The surface we are looking at belongs to an Hpt domain-containing protein from Pseudomonadaceae. It is almost entirely helical, with leucines and a methionine lying among polar and charged side chains, and a helical minibinder of 79 residues covers it.

The target sequence is: MSDALPDLDDDVLAALRELMQDDYPLLVDTFTRDAELRLRQLQSHLQDSDWRALRYSAHSFKGSCGNMGALALQELCLQVEVAADSADEATVRALLSQMHTDFQRVADRLRCA

The binder starts as: MEEELSEEEKEEVREELEAIKKGVRYYISIDRIIFALEEKEELSEEEKEELKELKEIIDEFLDNNPAEELKELKRLLKQ

This is the structural model for those sequences.
Amino acid sequence: MSDALPDLDDDVLAALRELMQDDYPLLVDTFTRDAELRLRQLQSHLQDSDWRALRYSAHSFKGSCGNMGALALQELCLQVEVAADSADEATVRALLSQMHTDFQRVADRLRCA
Amino acid sequence: MEEELSEEEKEEVREELEAIKKGVRYYISIDRIIFALEEKEELSEEEKEELKELKEIIDEFLDNNPAEELKELKRLLKQ
Repeated sequence: MSDALPDLDDDVLAALRELMQDDYPLLVDTFTRDAELRLRQLQSHLQDSDWRALRYSAHSFKGSCGNMGALALQELCLQVEVAADSADEATVRALLSQMHTDFQRVADRLRCA
Repeated sequence: MEEELSEEEKEEVREELEAIKKGVRYYISIDRIIFALEEKEELSEEEKEELKELKEIIDEFLDNNPAEELKELKRLLKQ
């Protein structure tokens, strides 16, 4: 598209709904709980200046986001990985703040779908 | 169909879709165990090791990017 990545890839979600059928709500619950945990981990690792753990957690969350089609979040996770490699605390802090905002929007959309 | 796979190729795609479905179900199951362990105030050393192992299993599964593969397989079957 011509601007920022979308919150969710509708083609991925449609494919997941078709594949999982009755289990799709469980998948949504799984993703949202996983995302809440990983966001807390990222914040904790930033507080501890544990850049290796921060990078690892961001990489893991990136995979989770990609598998739900959460493209904007996936991109933010990639940017966190890069910033962690540079120990760029200010950039990571800004990125985590944006990830919290985006995640709330994604979670709301997944629950309504 | 303009681009139909052979019957053997279609069966291979169906097997891959089934594998993805099983993988997603496994992910859901592992997450439930992780959640239950993390709800506990204290974990034994065995439970701490189990939690670490389960998280590694999930991370490896997610690195394979099954959602992108799912999109491609659906395209091949024209679902």

Every structure and outcome here is a computed prediction, not a laboratory measurement. Mutations are always in the binder, and each variant is compared with the baseline, the best design so far.

We begin with R32I, in the first helix, where the arginine sits near a like charge, target Arg33. With this mutation, the binder is predicted to grip the target less well. Isoleucine hardly reaches Arg33, and binder Leu62 loses contact with target Asn67. Removing a repulsion might have been expected to help, so the local contacts don't explain this.

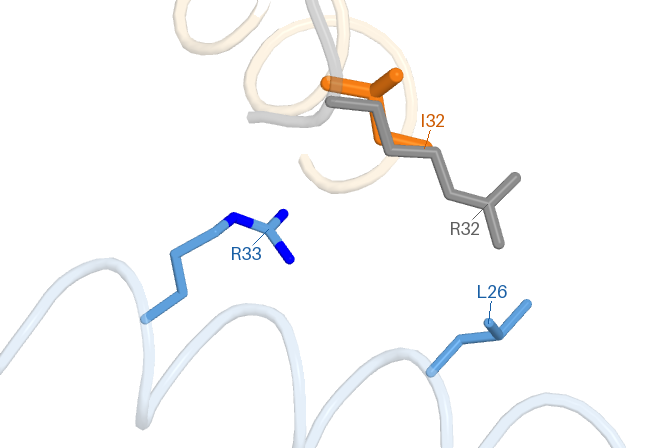
R32I near target Leu26 and Arg33, with the old side chain gray, the new one orange and target residues blue. Here and below, any dashes link polar atoms that lie close in one sampled model; the text goes by what most predictions agree on, which may be fewer bonds.

In the second helix, D59E lengthens an aspartate that hydrogen-bonds to target Tyr56 and Ser60. The change seems not to matter for predicted binding. Glutamate keeps the bond to Ser60 and gives up Tyr56, so there may be some latitude here. We keep the aspartate.

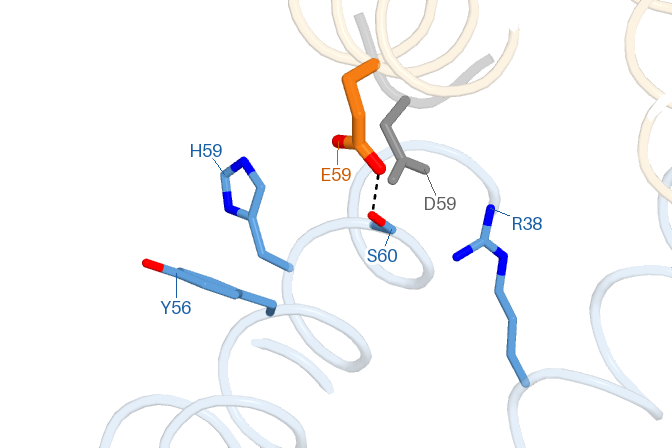
D59E with target Arg38, Tyr56, His59 and Ser60.

L70F, in the third helix, replaces a leucine nestled against target Ala15, Leu16 and Leu19. It may make the binder less potent, the prediction says. Phenylalanine retains Ala15 and Leu19 but misses Leu16; perhaps a rigid ring fits this hydrophobic patch poorly.

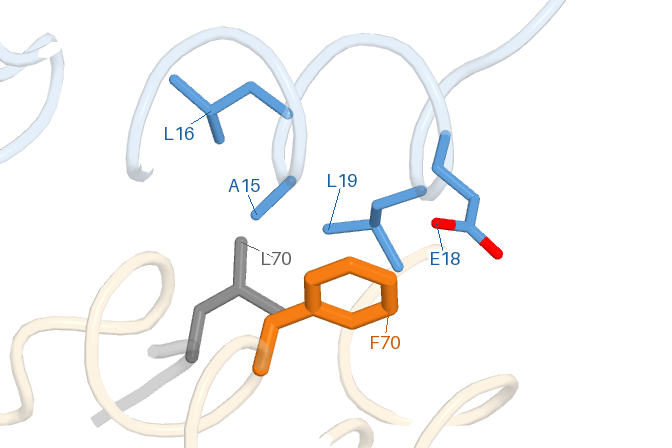
L70F with target Ala15, Leu16, Glu18 and Leu19.

Y27F takes the hydroxyl off a first-helix tyrosine that rests on target Leu27 and Thr30. By prediction, this probably impairs binding. The ring keeps both partners, while binder Leu62 and Ala67 lose interactions with target Asn67. The contacts don't show why the hydroxyl should matter.

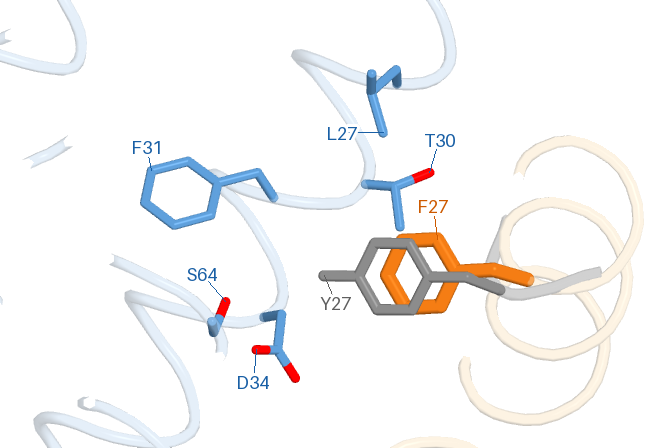
Y27F with target Leu27, Thr30, Phe31, Asp34 and Ser64.

Now we combine K21E, D31V, E38L and P66L. Lys21 lies against target Leu19 and Met20. Asp31 touches target Thr30 and forms a salt bridge with Arg33, but sits near the like-charged Asp34. Glu38 grazes target Leu37, and Pro66 meets target Asn67. Swap these in and we get a weaker predicted binder. Position 21 loses Met20, position 31 keeps only Thr30, and the new leucines add no partners. No single mutation can be blamed.

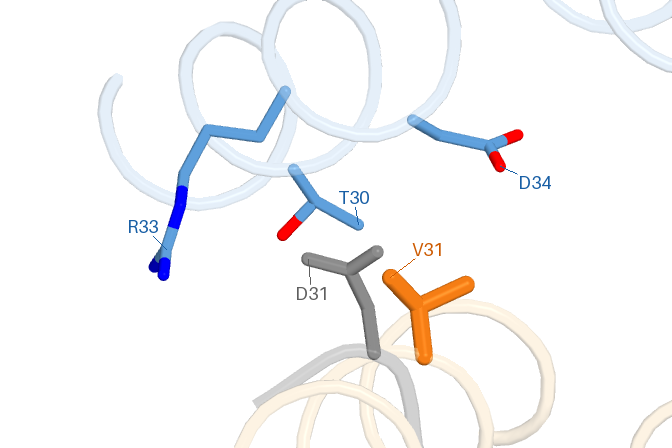
D31V with target Thr30, Arg33 and Asp34.

P66F changes just that third-helix proline beside target Asn67. The prediction is a large improvement, and this becomes the baseline. Phenylalanine still leans on Asn67 and gains a backbone hydrogen bond to it. Replacing proline frees the backbone, but leucine showed no such bond, so the aromatic ring may help seat this segment.

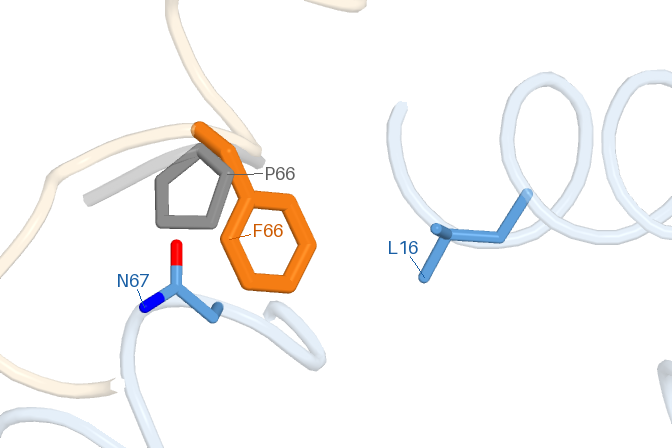
P66F with target Leu16 and Asn67.

Next come I28P, D31S, D63A and K71H. Ile28 contacts target Leu26 and Leu27, and Asp31 has its salt bridge to target Arg33. Asp63 hydrogen-bonds to target His59, while Lys71 pairs with target Asp9 and touches Val12. With these mutations, the predicted grip is far worse. The binder cannot be placed reliably, so we have no new contacts to read. Proline inside a helix is a natural suspect, though it isn't tested alone.

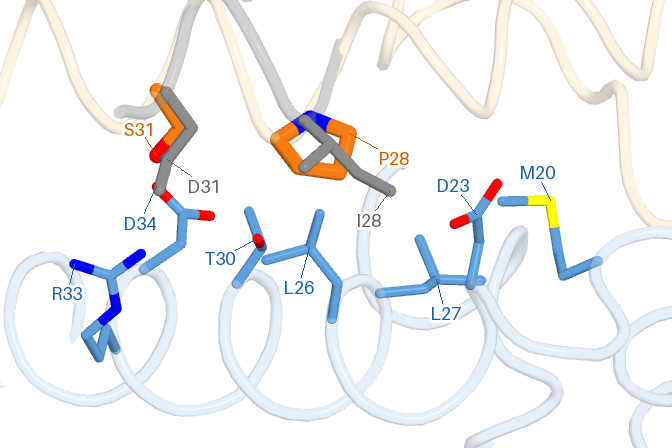
I28P and D31S with target Met20, Asp23, Leu26, Leu27, Thr30, Arg33 and Asp34.

Consider R25Y, L62Q, F66Y and A67W together. Arg25 forms a salt bridge with target Asp23, and Leu62 touches target Ser64. Leu62, Phe66 and Ala67 all have backbone hydrogen bonds with target Asn67, and Ala67 also meets Val12. This set seems to hurt predicted binding badly. Tyr25 trades the salt bridge for a hydrogen bond and packing. Tyr66 holds on to Asn67, but Gln62 and Trp67 let go, the tryptophan reaching target Gly66 instead. Disturbing the bonds around Asn67 may be part of the cost.

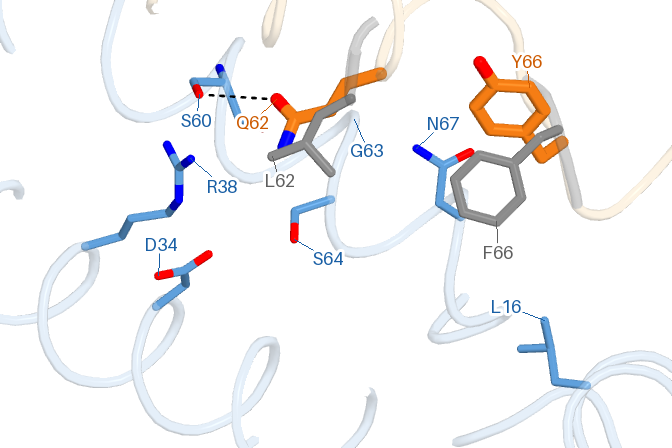
L62Q and F66Y with target Leu16, Asp34, Arg38, Ser60, Gly63, Ser64 and Asn67.

L70I returns to the leucine on target Ala15, Leu16 and Leu19. It may leave the binder equally potent, as modelled. Isoleucine misses Leu16, just as phenylalanine did, so that loss alone is unlikely to explain the earlier result. Leucine stays.

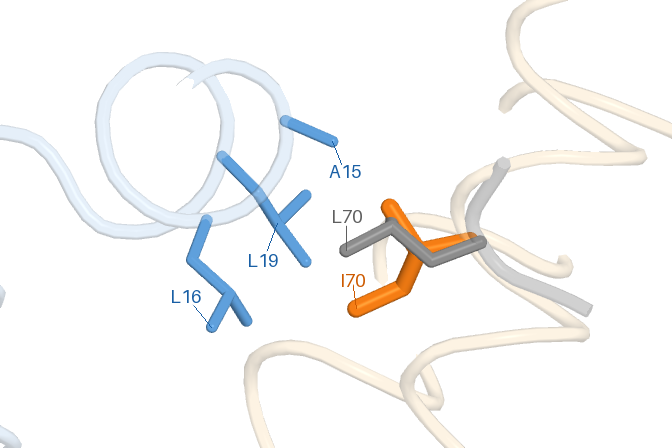
L70I with target Ala15, Leu16 and Leu19.

We also see L70F again, replacing the same leucine on the same patch, now with Phe66 in the binder. It probably impairs binding, according to the prediction. The ring touches target Ala15, Glu18 and Leu19, while binder Lys21 comes off target Met20 and Ala67 off target Val12. Its bulk may be nudging the helices out of place.

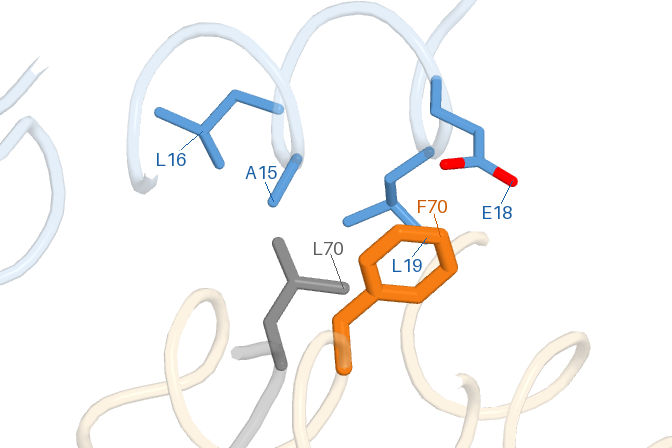
L70F with target Ala15, Leu16, Glu18 and Leu19.

I58F enlarges a second-helix isoleucine that only brushes target Arg38. Swap it in and predicted binding is much like the baseline's. The ring reaches target Thr30 and Asp34, but binder Asp59 and Leu62 lose hydrogen bonds to target Ser60 and Asn67, respectively. Gains and losses may cancel, and we keep isoleucine.

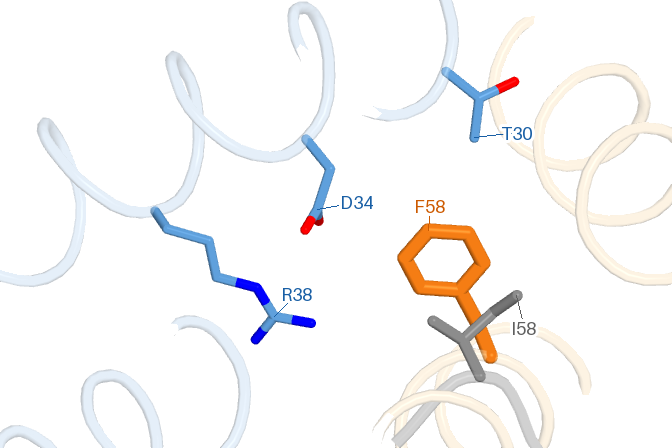
I58F with target Thr30, Asp34 and Arg38.

Now take K21N, L62Y, D63Q and F66M. The old residues contact the target at Leu19 and Met20, at Ser64 and Asn67, at His59, and at Asn67, in that order. The prediction is a large step back from the baseline. Tyr62 gains a hydrogen bond to target Asp34, but Asn21 loses Met20 and Gln63 scarcely meets His59. Positions 62, 66 and 67 all lose their backbone bonds to Asn67, which again suggests that region matters, without isolating a cause.

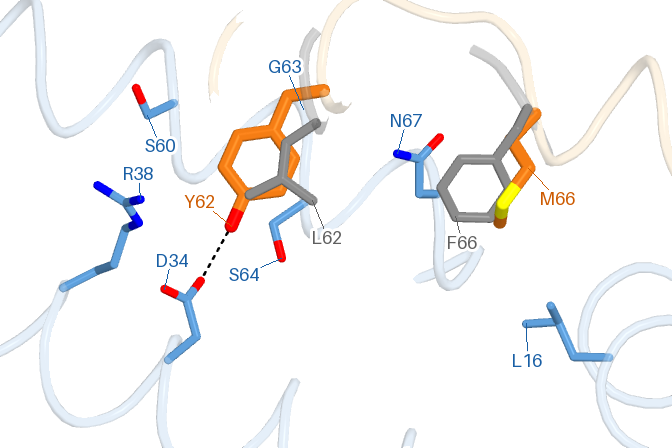
L62Y and F66M with target Leu16, Asp34, Arg38, Ser60, Gly63, Ser64 and Asn67.

D31L replaces the aspartate that touches target Thr30, pairs with Arg33 and sits close to Asp34. With it, the binder is predicted to grip better, and we have a new baseline. Leucine gives up the salt bridge but lies against both Thr30 and Asp34, and binder Arg32 now pairs with target Asp29. Trading repulsion for packing plausibly helps; the shorter valine, tried only in combination, did not reach Asp34.

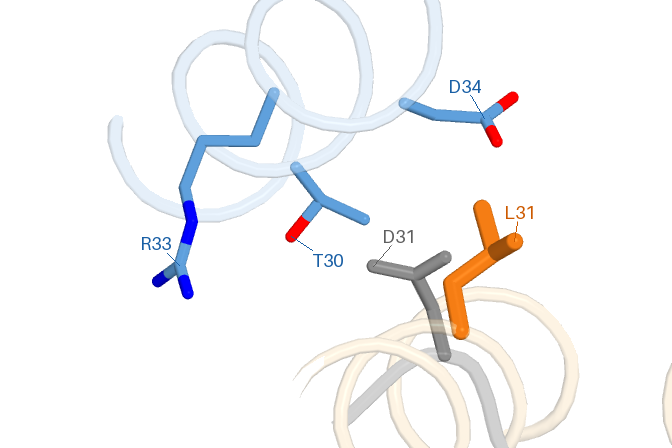
D31L with target Thr30, Arg33 and Asp34.

L62N puts a polar group in place of the leucine that covers target Gly63 and Ser64 and bonds through the backbone to Asn67. It seems to make no difference to predicted binding. Asparagine keeps the packing and exchanges the Asn67 bond for hydrogen bonds to target Ser60, perhaps an even trade. The baseline stands.

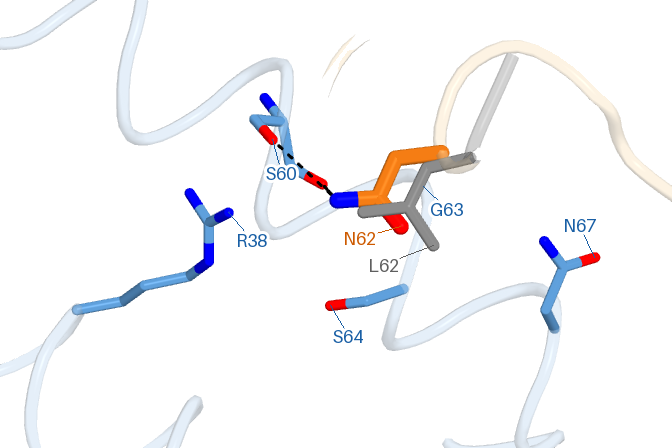
L62N with target Arg38, Ser60, Gly63, Ser64 and Asn67.

Here L62N, at that same site, joins V24I, E49K and K74M. Val24 sits on target Met20 and Leu27, Glu49 has no lasting partner, and Lys74 touches target Ala15 and pairs with Glu18. Together they may make the binder more potent, by prediction, and all are carried forward. Ile24 keeps its partners, Lys49 stays clear of the target, and Asn62 again bonds to Ser60. Met74 loses the salt bridge but extends to target Leu19. Fuller hydrophobic packing is a reasonable guess, since L62N alone was neutral, but we cannot assign the credit.

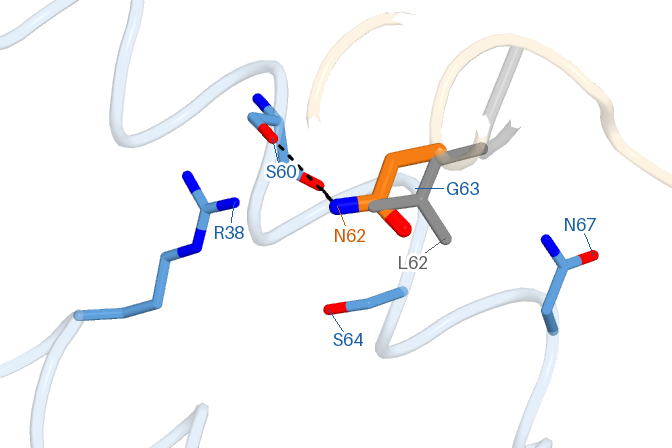
L62N with target Arg38, Ser60, Gly63, Ser64 and Asn67.

F35M replaces a first-helix ring spread across target Thr30, Arg33, Asp34 and Leu37. This probably impairs binding, as computed. Methionine misses Leu37, and binder Asp59 loses its salt bridge to target Arg38. A broad ring likely covers this stretch better than a flexible chain, so phenylalanine stays.

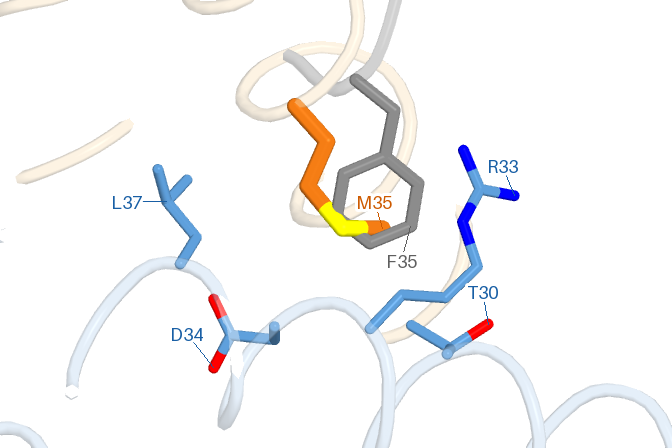
F35M with target Thr30, Arg33, Asp34 and Leu37.

The best design, then, carries V24I, D31L, E49K, L62N, P66F and K74M. It is predicted to bind far better than the start, with a confidently modelled interface.

Its sequence is: MEEELSEEEKEEVREELEAIKKGIRYYISILRIIFALEEKEELSEEEKKELKELKEIIDEFNDNNFAEELKELMRLLKQ

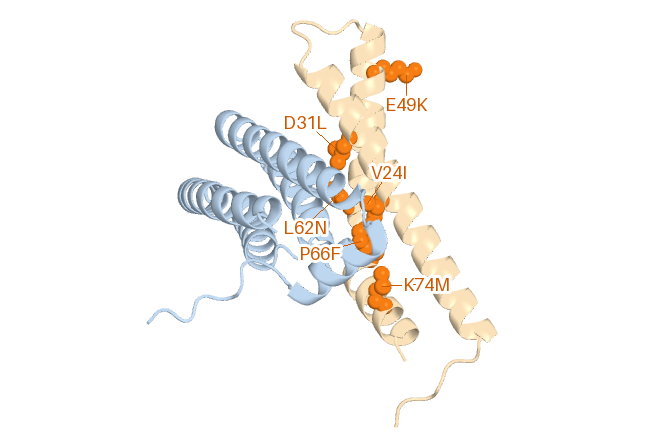
The whole final complex, with the target pale blue, the binder pale orange and the side chains that differ from the start as orange spheres.

So what does this target want? The predictions favor phenylalanine at binder position 66, with backbone hydrogen bonds to target Asn67, which is the largest gain we see. In the first helix they favor leucine at 31 over target Thr30 and Asp34, phenylalanine at 35 reaching target Leu37, and keeping Tyr27 and Arg32. Over the target patch around Ala15 and Leu19, they favor leucine or isoleucine at 70. Ile24 and Met74 add to the hydrophobic face, though their support comes only from a combined variant.

Toward the target's serines there is more freedom: aspartate or glutamate serves at binder position 59, and leucine or asparagine at 62. The predictions argue against phenylalanine at 70 and, less directly, against proline within the first helix and combinations that strip the backbone bonds from target Asn67.